The starting design was a 65-residue minibinder that laid two helices against the helical surface of the cell division protein ZapA from Bacillota and paired a short strand with one of the target's own. All structures and outcomes described here were computed, and although plausible they have not been verified by measurement.

Target sequence: MAKTANATRVDVLIAGEKYVLKADLPVEYVQSLAKDVDDRIDELLTRNARLPLHKAAILTAINLADELAKLQESYDSLVQLIEKDESA

Starting sequence: DDDDEDDEISRIIIEMLKELLRRYADKESISPPEFMKLALAIAIATKSLNGDDDDEIEFYINRPQ

The predicted pose of the binder on its target:
């Protein structure tokens, strides 16, 4: 049984702003997620200094949504393959 | 170069991304890292555009054990 009262609080800096993330996950893992988002935003801002922060975050979100959609398709394909093989 | 039309387009895109996030949350019982990163990026975009005073982002992940 997991208790929500035991959720980990993780303080992170992203694009110079402090955020508090709450998750039932290890601290190092949560920090790695935040770092990846920060790296993606920073790369966009470094390559285009005229880009406002909200646009860099939007572009990052769009890229992550694309990755999530591709991950879902791969997962669905694997599940169907396993189910087909299982019915032998 | 920040005019009202550009901000309105950004708000529309953010709302589309929020709706996409909700669809994944309803559909999935697991939260892959990309889902959590997406939620975080949307929150940052929202705060940056609107100046929201939301400095806490909560990921309540219920994983069956």
């Amino acid at each position: 049984m997991a208790k929500t009262a035991n959720a980990t609080r993780v303080d992170v800096l992203i694009a110079g702003e402090k955020y508090v993330l709450k998750a039932d996950l290890p601290v190092e893992y949560v920090q790695s997620l935040a770092k990846d988002v920060d790296d993606r935003i920073d790369e966009l801002l470094t390559r285009n200094a005229r880009l406002p922060l909200h646009k860099a975050a939007i572009l990052t979100a769009i890229n992550l949504a694309d990755e999530l959609a591709k991950l879902q398709e791969s997962y669905d394909s694997l599940v169907q393959l396993i189910e087909k093989d299982e019915s032998a | 170069d920040d005019d009202d039309e550009d901000d309105e387009i950004s708000r529309i895109i953010i709302e589309m991304l929020k709706e996409l996030l909700r669809r994944y949350a309803d559909k999935e019982s697991i939260s892959p890292p990309e889902f959590m990163k997406l939620a975080l990026a949307i929150a940052i975009a929202t705060k940056s555009l609107n100046g929201d005073d939301d400095d806490e982002i909560e990921f309540y992940i219920n994983r069956p054990q």

The binder's first helix ran along target I58, A61 and I62, with binder D6 forming a salt bridge to target K55. The second helix set L40 and I44 into a hydrophobic patch that included target I14, Y19, L21 and V37, while binder I57 and F59 made backbone hydrogen bonds along the target strand. This design served as the reference, and mutations were carried forward only when a design outperformed the reference and replaced it.

S31→D left predicted affinity essentially unchanged. Neither serine nor aspartate made a lasting contact from this loop position, so the added charge probably had little to act on.

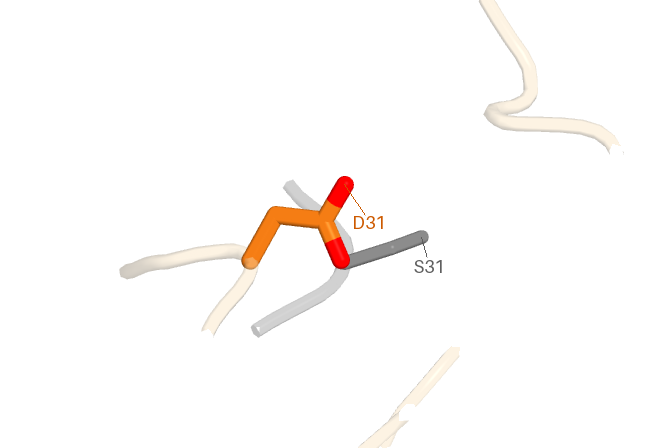
S31→D, with the old side chain in gray and the new in orange; target residues, blue in these close-ups, are here too distant to be drawn. These views use one predicted model apiece and draw its polar contacts as dashes; the description keeps to bonds found in a majority of the models.

The design combining F35→Y, K37→F and E56→D underperformed in silico. In the second helix, tyrosine only grazed target L68, against which F35 had rested. Phenylalanine at 37 kept the lysine's packing partners but could not form its salt bridge to target D36. In the strand, the shorter aspartate lost the salt bridge to target R9, and binder F59 also lost its backbone hydrogen bond to target K22. Any of these losses could have contributed.

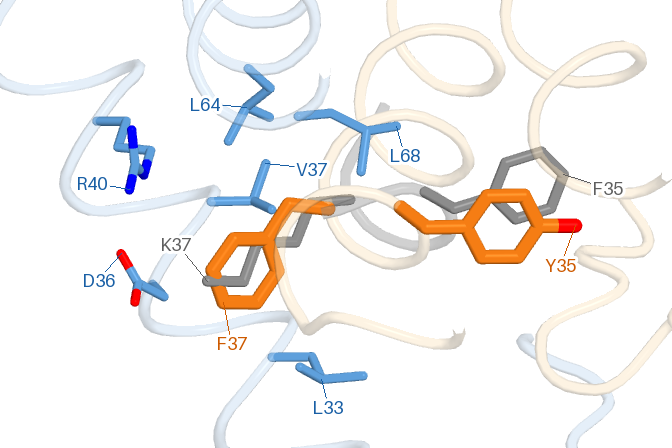
K37→F and F35→Y with target L33, D36, V37, R40, L64 and L68.

With L49→V, at the end of the second helix, the binder was predicted to bind about as tightly as before. Both side chains lay against target H54, suggesting that the smaller one sufficed.

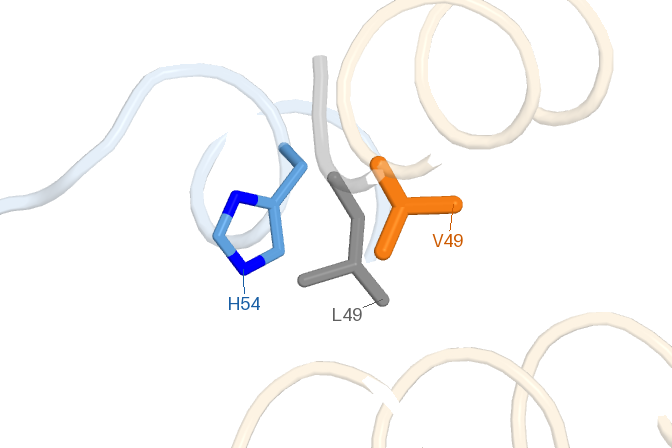
L49→V beside target H54.

E34→I was predicted to strengthen binding. The glutamate, early in the second helix, had touched target L68 but sat near the like-charged target E67. Isoleucine packed against target L64, E67 and L68, and binder I30 in the adjoining loop settled onto target L71 and Q72. The gain probably came from exchanging repulsion for a nonpolar surface suited to this leucine-rich stretch. This design became the reference.

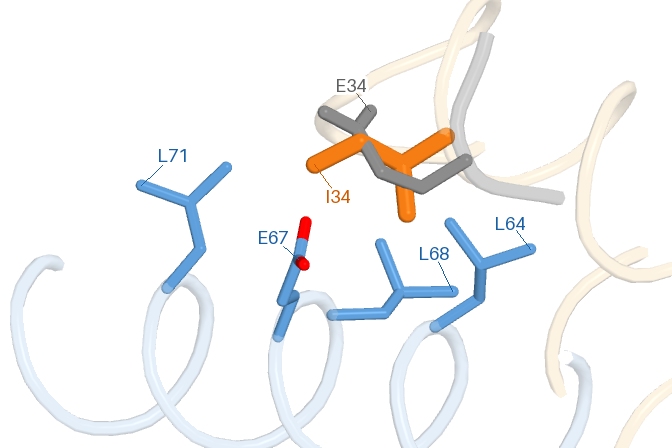
E34→I among target L64, E67, L68 and L71.

When S10→T, I30→Q and K47→R were introduced together, predicted affinity decreased sharply. Threonine in the first helix pressed against target H54 and I58, which serine had only brushed. The polar glutamine gave up the loop's contacts with target L71 and Q72, and arginine in the second helix lost the lysine's contact with target Y19. The salt bridge from binder E58 to target K22 also disappeared. The effect could not be assigned to any one mutation.

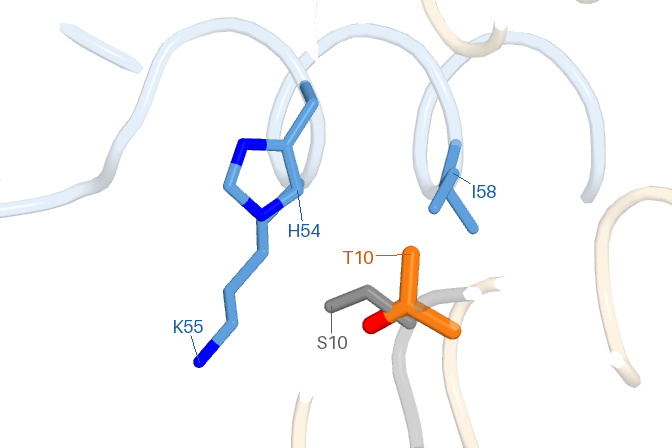
S10→T with target H54, K55 and I58.

P33→E performed on a par with the reference in silico. Near the start of the second helix, proline had leaned on target Y29, whereas glutamate met target L33. Binder A45 and Y60 gained contacts while binder I34 drew away from target E67, and these shifts may have balanced out.

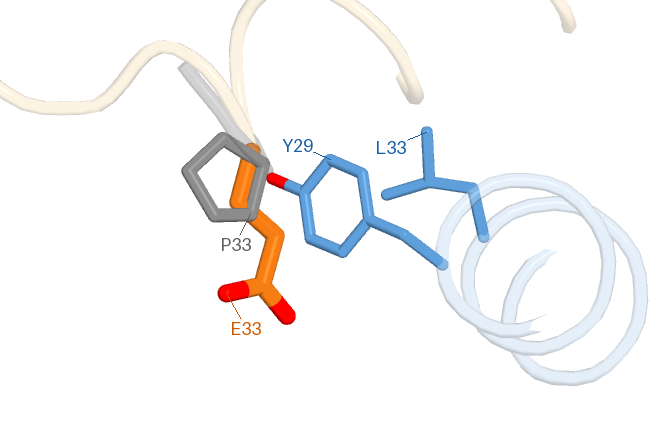
P33→E near target Y29 and L33.

A design carrying L20→Y, A41→W and I44→V was predicted to bind more weakly. Tyrosine in the first helix added hydrogen bonds to the backbone of target A65 and A69. In the second helix, tryptophan spread well beyond the alanine's site on target T60 and A61, reaching target V37 and L64 as binder K37 lost them. Valine, shorter than isoleucine, no longer reached target I14 or I41. Crowding at 41 and underfilling at 44 were both plausible causes, but neither was tested alone.

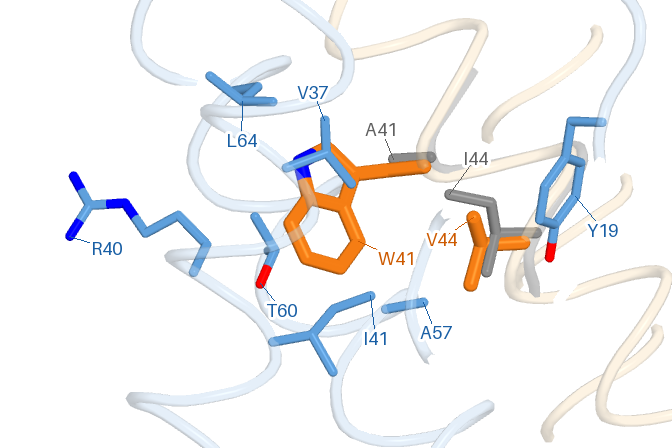
A41→W and I44→V with target Y19, V37, R40, I41, A57, T60 and L64.

For the combination of I30→K, L40→F and E56→D, predicted affinity was lower. Lysine traded the loop's packing against target L71 and Q72 for a hydrogen bond to target Y75. Phenylalanine remained in the hydrophobic patch but touched target L33 instead of I14. Aspartate again failed to keep the salt bridge to target R9, suggesting that the glutamate's length mattered, although this mutation was not isolated.

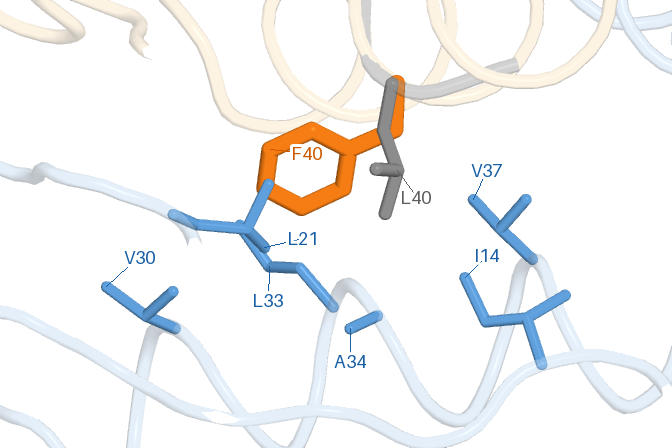
L40→F among target I14, L21, V30, L33, A34 and V37.

Together, Y24→L, D55→K and I61→M outperformed the reference in silico. Leucine preserved the first helix's contact with target L68. In the loop before the strand, where aspartate had no persistent contact in the reference, lysine lay against target Y19 and made a backbone hydrogen bond with target V20. Its long aliphatic stem may suit the aromatic ring. Methionine, beyond the strand, lost the isoleucine's backbone bond to target K22 and most of its packing, while binder F59 gained target A23, V30 and L33. The individual contributions could not be separated, and all three mutations joined I34 in the new reference.

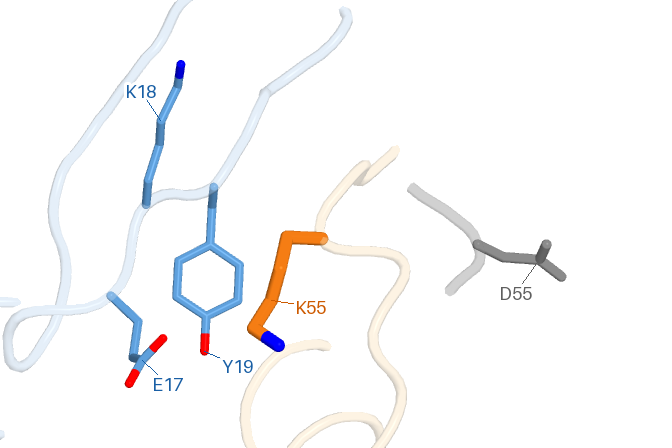
D55→K with target E17, K18 and Y19, the old binder superimposed on the new pose.

S29→N was predicted to weaken binding. This loop residue stayed at the margin, skimming target L68 as serine and target Q72 as asparagine. Its neighbour I30, however, came away from target L71 and Q72, so the cost was probably indirect.

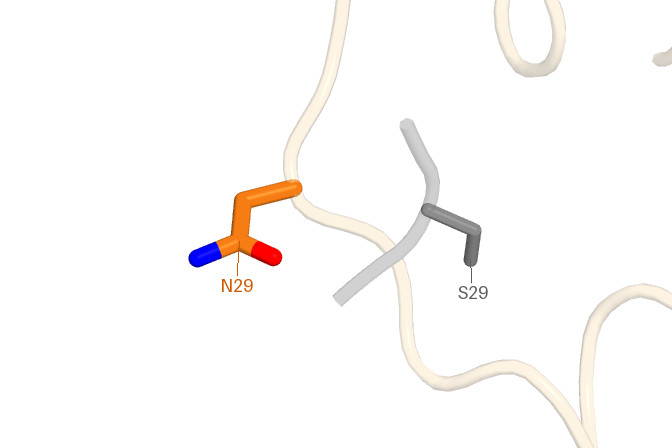
S29→N, with the old binder superimposed on the new pose and no target residue near enough to draw.

After F59→V, predicted affinity was far lower. Just past the binder's strand, the phenylalanine had spanned target L21 and A23 on the strand and V30 and L33 on the adjacent helix. Valine retained only L21 among these, although the backbone hydrogen bond to target K22 survived. Strand pairing apparently could not compensate for losing a large ring between these two elements.

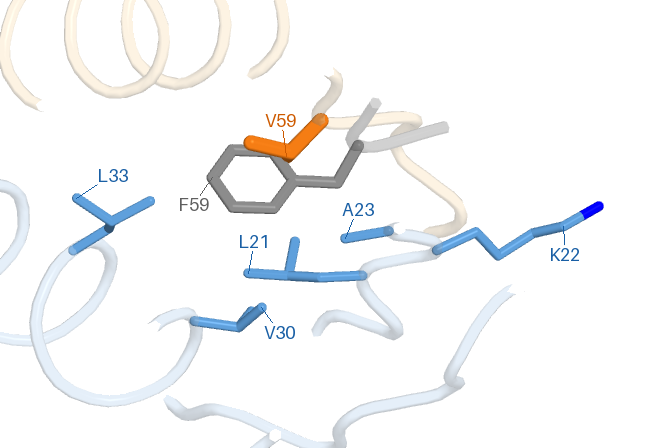
F59→V with target L21, K22, A23, V30 and L33.

The first-helix mutation I13→R underperformed in silico. Isoleucine had made only glancing contact with target I58 and I62, whereas arginine packed against I58, and binder M36 lost target L25. The contacts offered no clear explanation, though a charge beside these nonpolar residues may have been unfavourable.

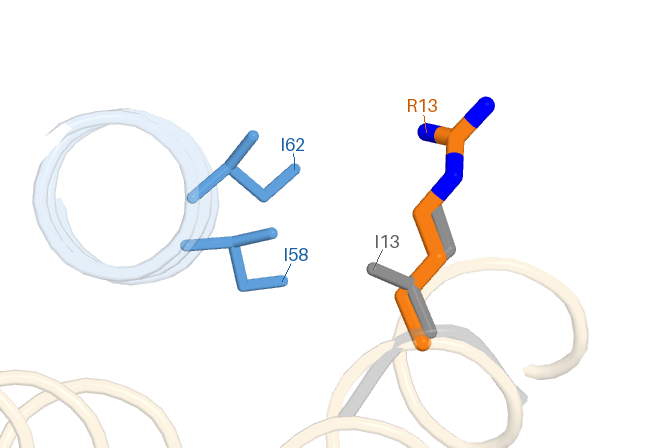
I13→R beside target I58 and I62.

With S10→E, the design was predicted to bind much more weakly. Serine in the reference formed a hydrogen bond to target H54. Glutamate kept such a bond, packed against target K55 and I58, and formed a salt bridge with that lysine, so the contacts alone did not explain the result. The site may favour a small residue, which would also fit the earlier design containing threonine here.

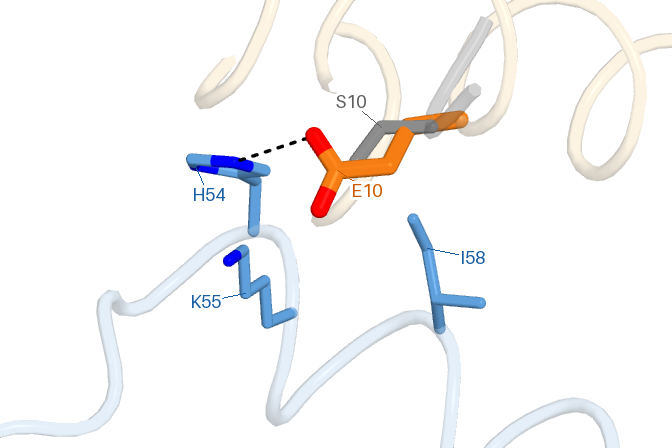
S10→E with target H54, K55 and I58.

I44→K caused a large decrease in predicted affinity. Lysine occupied the same site among target I14, Y19, L53 and A57 and added a hydrogen bond to the backbone of target I14, but this probably could not repay the cost of burying a charge. Binder L40 also lost target V37, and binder K55 lost its hold on target Y19 and V20.

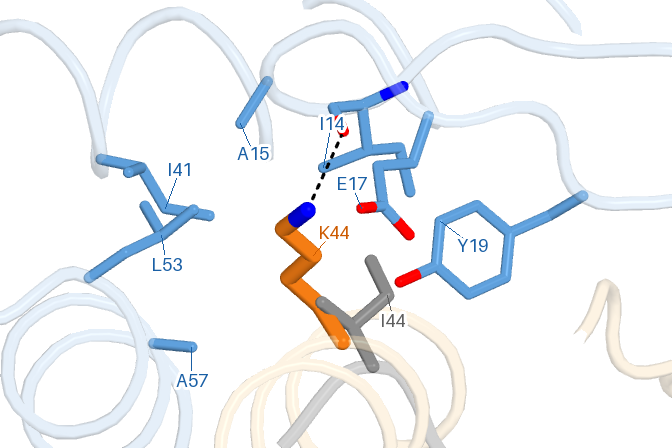
I44→K among target I14, A15, E17, Y19, I41, L53 and A57.

The P33→L design was predicted to bind more weakly. Leucine rested on target L33, which proline touched only lightly in this reference, and binder F59 lost target V30. Since glutamate had earlier reached the same target leucine without penalty, the disturbance of F59 seemed a likelier cause than the removal of proline.

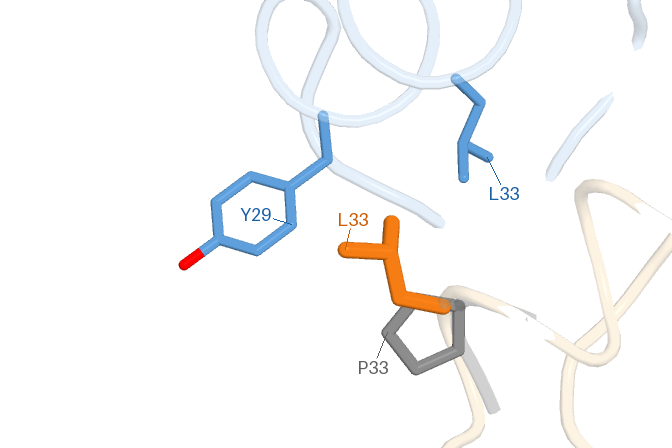
P33→L near target Y29 and L33.

D7→E made no appreciable difference to predicted affinity. The aspartate in the first helix had scarcely reached target H54, and glutamate kept the charge without making a stable contact.

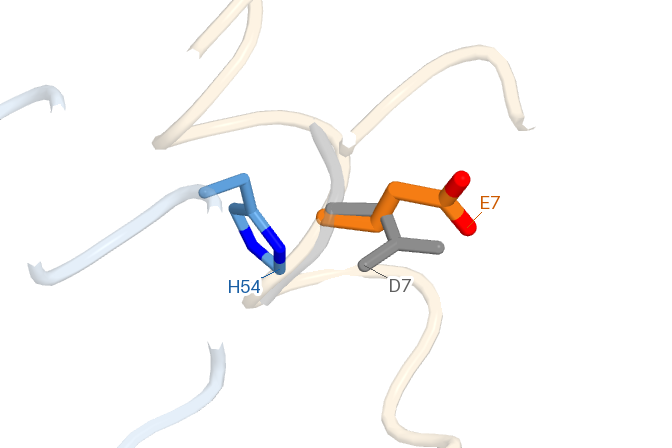
D7→E near target H54.

D6→K was predicted to weaken binding greatly. The first helix's salt bridge to target K55 gave way to neighbouring positive charges, and this switch from attraction to repulsion was the likely cause. Elsewhere, binder M36 lost target L25, and a new salt bridge from binder E56 to target K22 evidently did not compensate.

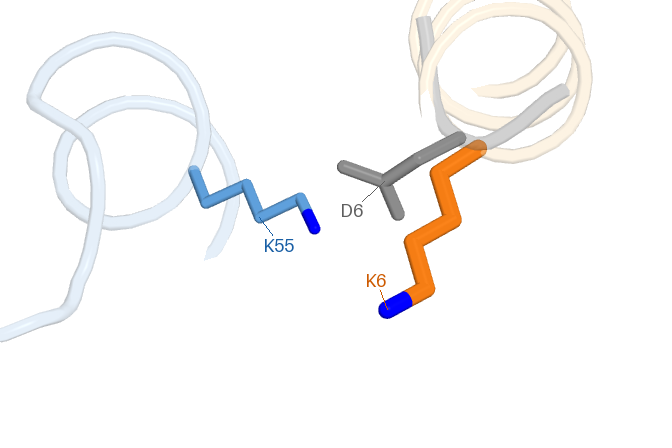
D6→K beside target K55.

The best design overall therefore carried Y24→L, E34→I, D55→K and I61→M. Its interface was modelled with confidence, and it was predicted to bind far more tightly than the starting design.

Final sequence: DDDDEDDEISRIIIEMLKELLRRLADKESISPPIFMKLALAIAIATKSLNGDDDKEIEFYMNRPQ

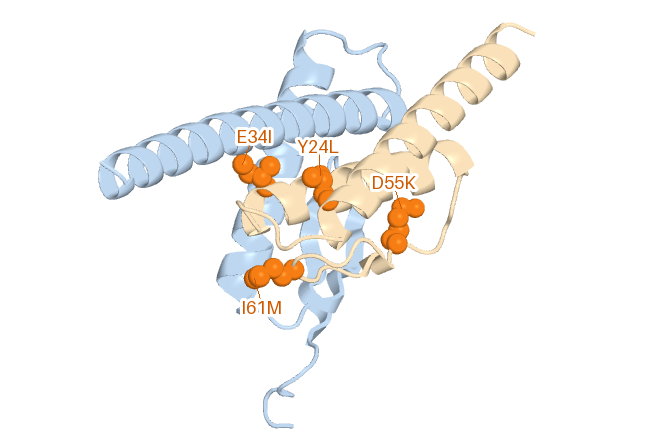
The final complex, with the target in pale blue, the binder in pale orange and side chains that differ from the start as orange spheres.

Against ZapA, the predictions favoured a hydrophobic second helix flanked by strand pairing and complementary charges. Single mutations gave the clearest guidance for the binder: a nonpolar residue at 34 beside target L64, E67 and L68, an uncharged aliphatic residue at 44, a large aromatic at 59, an acid at 6 facing target K55, and a small serine at 10. Combined or indirect changes gave more tentative support to binder I30, K37, L40, A41, K55 and E56, while positions 7, 31 and 49 tolerated the substitutions tried. The predictions disfavoured like charges facing target K55 or E67, positive charges at binder 13 and 44, and changes that drew binder I30 or F59 away from the target. Additional contacts from a larger side chain did not in themselves mean higher predicted affinity.